# Nanobody variants against a DUF433 protein

The target is a small bacterial protein containing a DUF433 domain.

Target sequence: MDFSKIITLEPGKRSGKPCIRGIRITVYDVLSYLASGMTTEEILEDFPDLKKEDVLACLSYVAQAGQQEIN

The site is largely helical and nonpolar. It includes the target's Tyr28 to Ser36, the loop at Gly37 and Met38, the helical surface from Val55 to Ile70, and Met1 and Phe3 at the N-terminus.

Starting nanobody: QVQLVESGGALVQPGGSLRLSCAASGFTIDGAVMRWYRQAPGKEREWVAGIVSGIDLTSYEDSVEGRFTISRDDARNTVYLQMNSLKPEDTAVYYCAALLLSPSLRILEYWGQGTQVTVSS

Residues are numbered sequentially along each chain, not by an antibody scheme, and all mutations are in the binder. Each variant is made from and compared with the baseline, the best design up to that point. However plausible they look, the structures and binding effects here are computed, not measured.

## V33I

Q: Binder Val33, in CDR1, rests against target Leu34 and Ala35. What happens when it becomes isoleucine?

A: The mutation is predicted to be tolerated, without benefit, and the baseline stays. Ile33 keeps both contacts and reaches target Leu59, but the extra contact brings no evident gain.

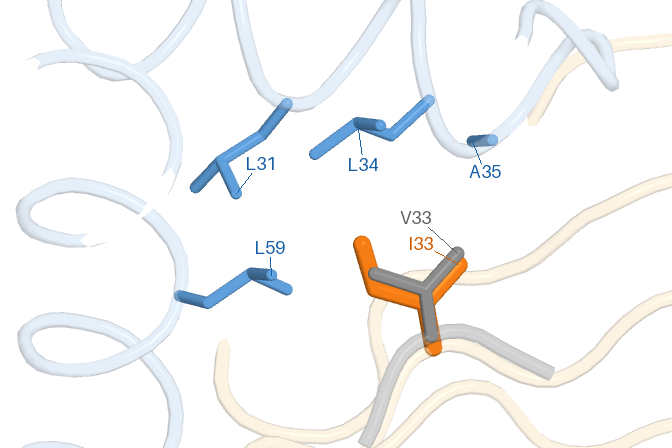
V33I beside target Leu34, Ala35 and Leu59, with the old side chain gray, the new one orange and target residues blue. Throughout, dashed lines are the polar contacts of just the one model drawn; the discussion ignores those that don't recur across predictions.

## S59N

Q: In CDR2, binder Ser59 lies against target Ala35. How does asparagine compare?

A: The modelled interaction is about as strong as before, so serine remains. Asn59 trades the Ala35 contact for hydrogen bonds to target Ser32 and packing on Ser36. These bonds may only repay the cost of taking polar groups out of water.

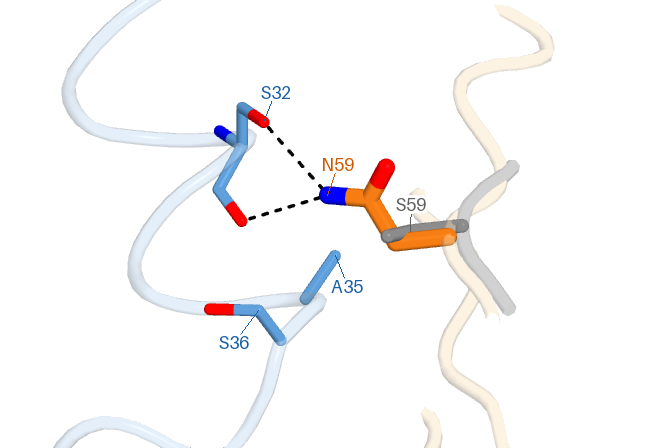
S59N with target Ser32, Ala35 and Ser36.

## A32Y

Q: Binder Ala32, in CDR1, only grazes target Val62. What does tyrosine do here?

A: This variant is predicted to bind worse and is set aside. Its position on the target is too uncertain to read contacts from. One possibility is that the ring needs more room than this spot offers.

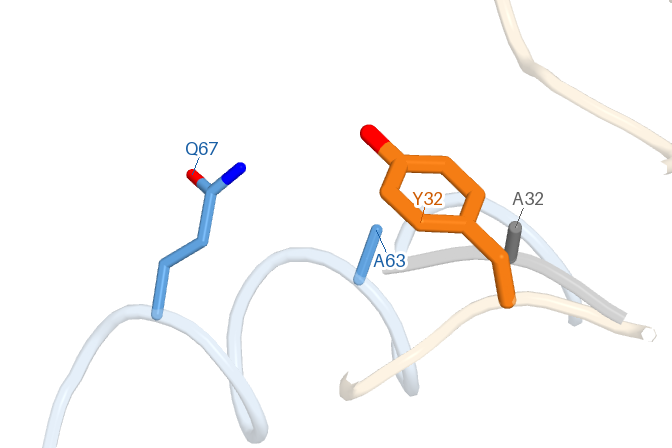
A32Y with target Ala63 and Gln67.

## D30L

Q: Binder Asp30, in CDR1, touches target Gly66 and sits near Glu69, which is also negatively charged. What follows from a change to leucine?

A: The modelled interaction gets stronger, and D30L enters the baseline. Leu30 lies against target Gly66 and Ile70. Relief of charge repulsion and added nonpolar packing probably both help.

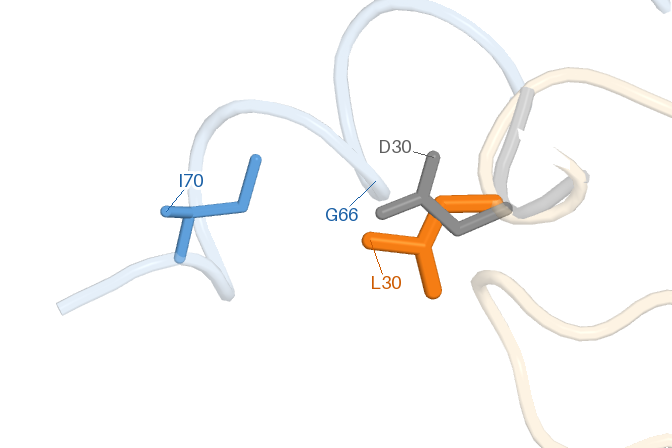
D30L beside target Gly66 and Ile70.

## V33L

Q: Binder Val33 contacts target Leu34 and Ala35. How does leucine fare in its place?

A: V33L is predicted to be damaging, so valine stays. Leu33 touches the same target residues, leaving the loss unexplained by contacts. Since isoleucine is tolerated, the position may prefer a side chain that branches next to the backbone.

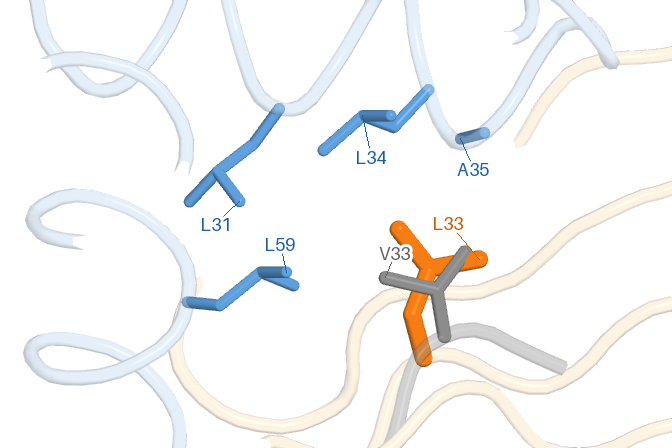
V33L among target Leu31, Leu34, Ala35 and Leu59.

## G54A

Q: Binder Gly54, in CDR2, has only glancing contact with target Ala65, Gly66 and Glu69. What is the effect of alanine?

A: The variant is predicted to bind better and becomes the baseline. Ala54 merely brushes target Val62 and Ala65, so contacts explain little. Its methyl group may cover a little nonpolar surface or steady the loop.

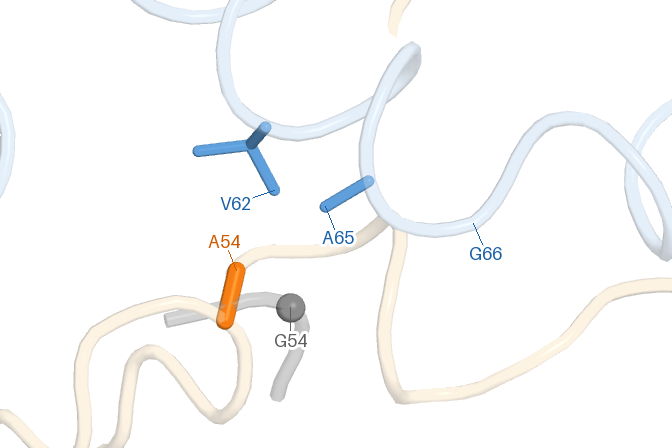
G54A near target Val62, Ala65 and Gly66.

## G31T, R35S and I55Y

Q: Binder Gly31 skims target Val62, Ala63 and Gly66. Binder Arg35 hydrogen-bonds to the target backbone at Leu34 and Met38 and touches Gly37, while binder Ile55 meets target Tyr28 and Leu31. What if they become threonine, serine and tyrosine, respectively?

A: The modelled interaction gets much weaker, and none is kept. Thr31 touches target Ala63, and Tyr55 adds target Tyr61, Val62 and Ala65 to the old contacts, but Ser35 has no lasting contact. Losing the arginine's hydrogen bonds is a likely cause, though this variant cannot separate the mutations.

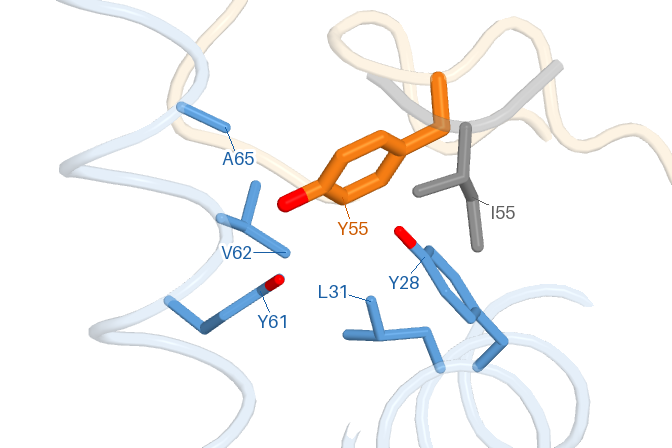
I55Y with target Tyr28, Leu31, Tyr61, Val62 and Ala65.

## V52T, L57F and L99F

Q: In the binder's CDR2, Val52 contacts target Leu31 and Val62, and Leu57 contacts target Ser32. In its CDR3, Leu99 meets target Leu34. How do threonine at 52 and phenylalanines at 57 and 99 fare?

A: Together they are predicted to be very damaging, and the baseline stands. No reliable binding arrangement emerges. A hydroxyl in a nonpolar patch or crowding by the rings could be responsible.

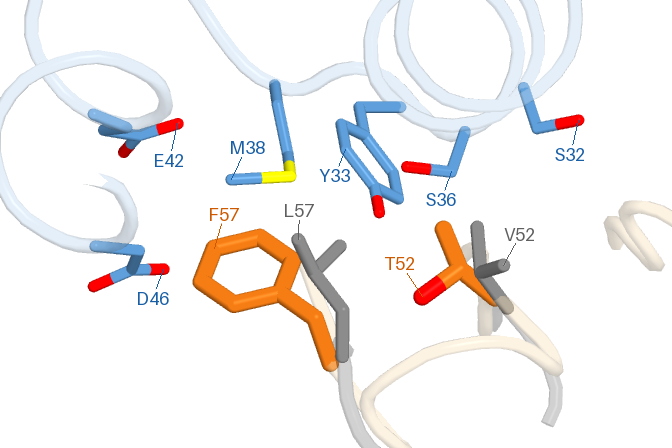
L57F and V52T, with the old binder laid onto the new pose, near target Ser32, Tyr33, Ser36 and Met38.

## T28Y, S59G and L99N

Q: Binder Thr28, in CDR1, lightly touches target Gly66 and Ile70, while binder Ser59 and Leu99 rest on target Ala35 and Leu34, respectively. What comes of tyrosine at 28, glycine at 59 and asparagine at 99?

A: The variant is predicted to bind far worse and is dropped. It cannot be placed on the target with confidence. Polar Asn99 would plausibly be a poor partner for target Leu34, but the other mutations may share the blame.

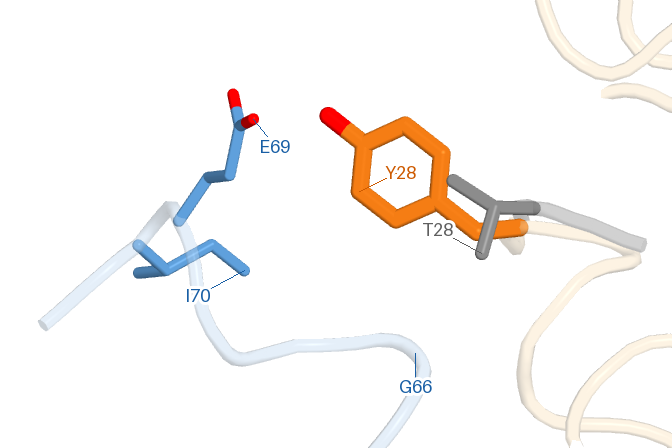
T28Y with target Gly66, Glu69 and Ile70.

## L99F

Q: Binder Leu99 sits against target Leu34. What does phenylalanine do as the only mutation?

A: The modelled interaction gets weaker, so leucine is retained. Despite its size, Phe99 holds no consistent contact with the target, which suggests that the flat ring does not fit where leucine does. This may account for part of the loss when it accompanies V52T and L57F.

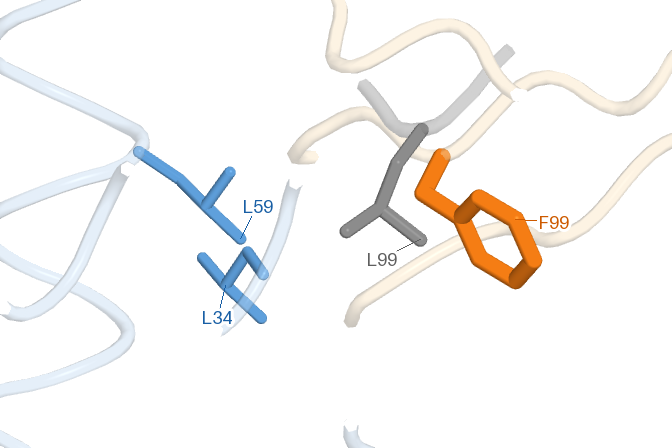
L99F with target Leu34 and Leu59.

## A54G, D56G and L101F

Q: Binder Ala54 brushes target Val62 and Ala65, binder Asp56 has no persistent target contact, and Leu101 in CDR3 lies on target Leu59 and Ser60. What happens with glycines at 54 and 56 and phenylalanine at 101?

A: This combination is predicted to bind worse and is not carried forward. Phe101 additionally reaches target Phe3, Leu56 and Ala63, while neither glycine engages the target. Undoing the favorable G54A probably contributes, and the glycines may loosen CDR2. The ring's own effect is unknown.

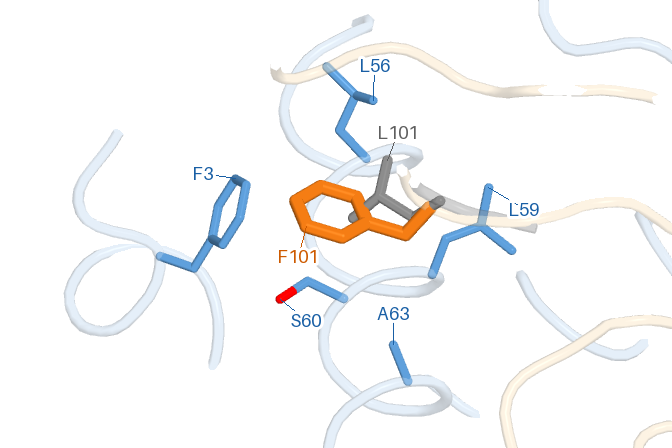
L101F among target Phe3, Leu56, Leu59, Ser60 and Ala63.

## G50E, L105W and I107L

Q: Binder Gly50, in CDR2, just reaches target Ala35. In CDR3, Leu105 covers target Met1 and Phe3, and Ile107 meets target Leu56 and Leu59. How do glutamate, tryptophan and leucine, in that order, compare?

A: Predicted binding is much worse, leaving the baseline unchanged. The modelled complex is too uncertain to assign contacts. A buried charge at 50 or a reshaped CDR3 surface might disturb the fit.

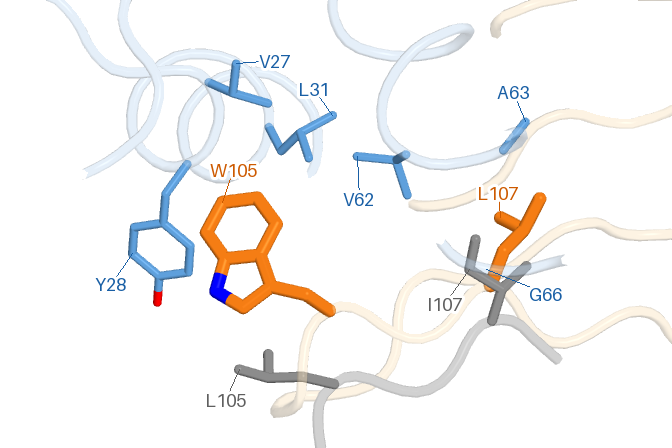
L105W and I107L, with the old binder laid onto the new pose, near target Tyr28, Leu31, Val62 and Ala63.

## A54V

Q: Binder Ala54 makes faint contact with target Val62 and Ala65. What does valine change?

A: A54V is predicted to be tolerated but no better, and alanine stays. Val54 sits more fully against both residues. Whatever alanine gains over glycine, further bulk apparently adds little to it.

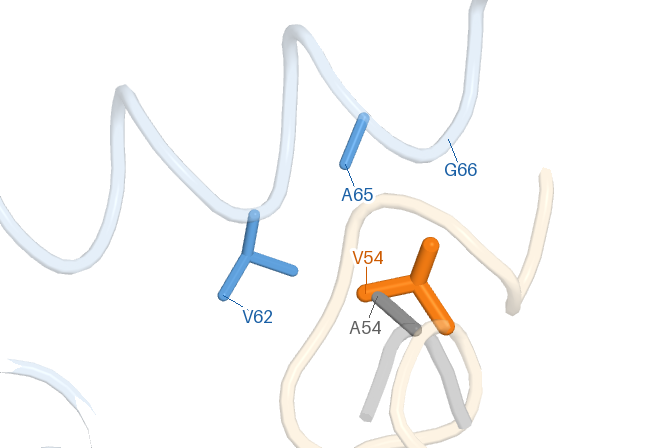
A54V beside target Val62, Ala65 and Gly66.

## V33W

Q: Binder Val33 faces target Leu34 and Ala35. What is the result of tryptophan here?

A: The modelled interaction gets far weaker, and the mutation is discarded. There is no dependable picture of the complex. With isoleucine tolerated and leucine unfavorable, the likely reading is a snug, shape-sensitive space that cannot hold an indole ring.

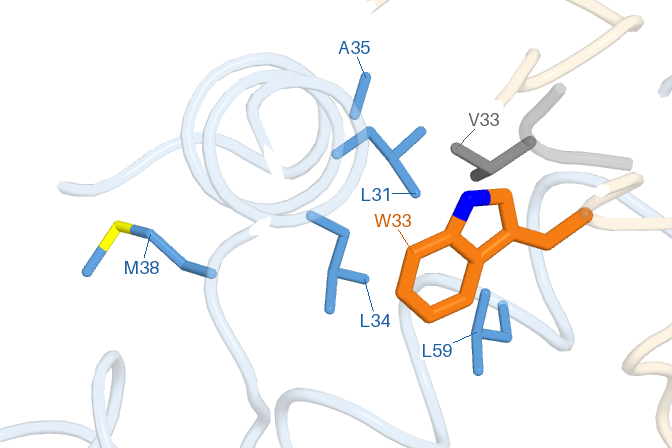
V33W with target Leu31, Leu34, Ala35, Met38 and Leu59.

## G31D, R35W and L99I

Q: Binder Gly31 skims target Val62, Ala63 and Gly66, binder Arg35 bonds to the backbone of target Leu34 and Met38, and binder Leu99 rests on Leu34. What if they become aspartate, tryptophan and isoleucine, respectively?

A: The set is predicted to be severely damaging and is not adopted. Asp31 touches target Ala63. Trp35 keeps the hydrogen bond to target Leu34 and the contact with Gly37 but loses the bond to Met38, and Ile99 hardly reaches Leu34. Binder Leu30, Val52 and Leu101 also lose packing, so the harm may be spread across the interface.

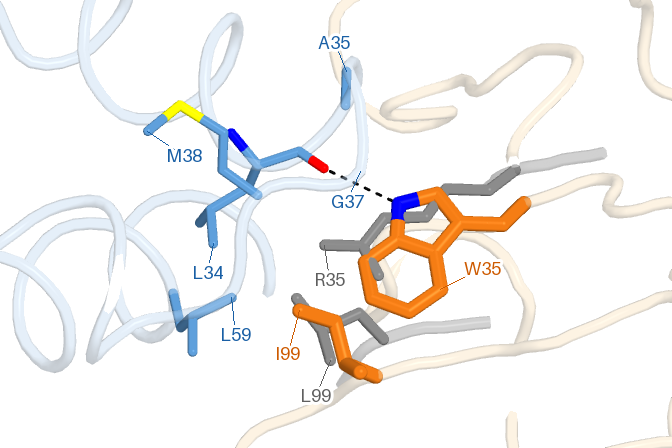
R35W and L99I with target Leu34, Ala35, Gly37, Met38 and Leu59.

## T28S, G31I and S53P

Q: Binder Thr28 grazes target Gly66 and Ile70, binder Gly31 skims target Val62, Ala63 and Gly66, and Ser53 in CDR2 has no regular target contact. How do serine, isoleucine and proline, in that order, fare?

A: The combination is predicted to be advantageous and becomes the baseline. Ser28 rests on target Ile70, Ile31 covers target Ala63 and Gly66, and Pro53 still has no regular contact. Binder Ala54 settles against target Ala65, and binder Leu57 takes over from Val52 in touching target Leu31. Isoleucine may fill space over the small helix residues while proline stiffens CDR2, but no single mutation can be credited.

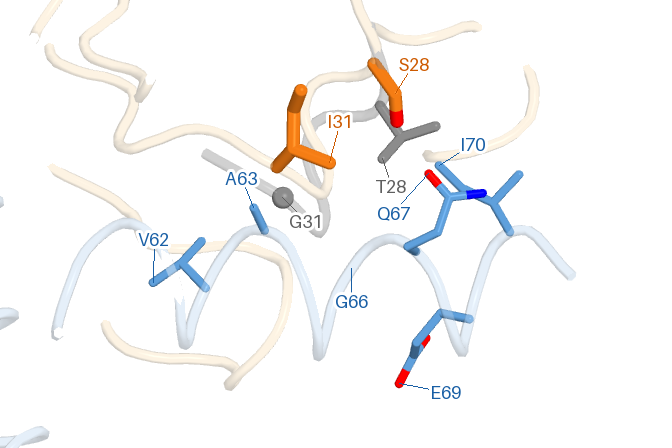
G31I and T28S along target Val62, Ala63, Gly66 and Ile70.

## The final design

The best design overall carries T28S, D30L, G31I, S53P and G54A, and is predicted to bind far better than the start, with a confidently modelled interface.

Final sequence: QVQLVESGGALVQPGGSLRLSCAASGFSILIAVMRWYRQAPGKEREWVAGIVPAIDLTSYEDSVEGRFTISRDDARNTVYLQMNSLKPEDTAVYYCAALLLSPSLRILEYWGQGTQVTVSS

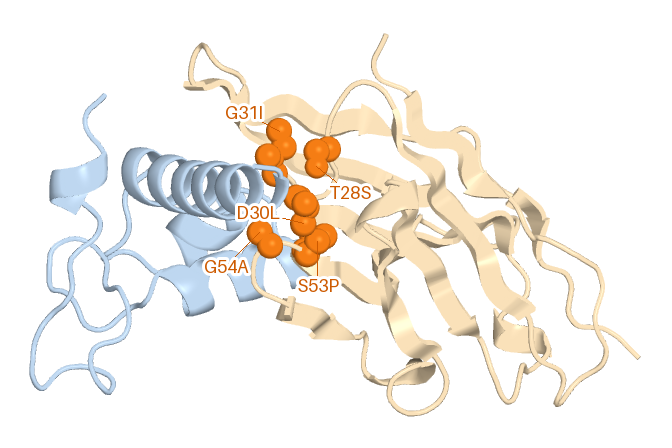
The whole final complex, with the target pale blue, the binder pale orange and side chains that differ from the start as orange spheres.

## What this target wants from a binder

The predictions favor a mostly aliphatic surface with hydrogen bonds to the target backbone. Binder Arg35 bonds to target Leu34 and Met38, and framework Trp47 to target Ala35. Beside them, target Leu34 is best served, among the residues tried, by valine or isoleucine at binder position 33 and leucine at 99.

Along the target's Val62 to Ile70, the predictions favor leucine over aspartate at binder position 30 and a small nonpolar side chain over glycine at 54. Binder Ile31 is favored together with Ser28 and Pro53. Binder Val52, Ile55 and Leu57 cover the patch around target Tyr28, Leu31 and Val62, while Leu101, Leu105 and Ile107 in CDR3 cover target Phe3, Leu56 and Leu59, though none of these binder positions is varied alone.

The models argue against negative charge near target Glu69, leucine at binder position 33, and the aromatic residues tried at 32, 33 and 99. Replacing binder Arg35 also looks risky, although that evidence comes only from combined mutations. Extra contacts alone do not ensure stronger predicted binding, and a matching shape appears to matter more.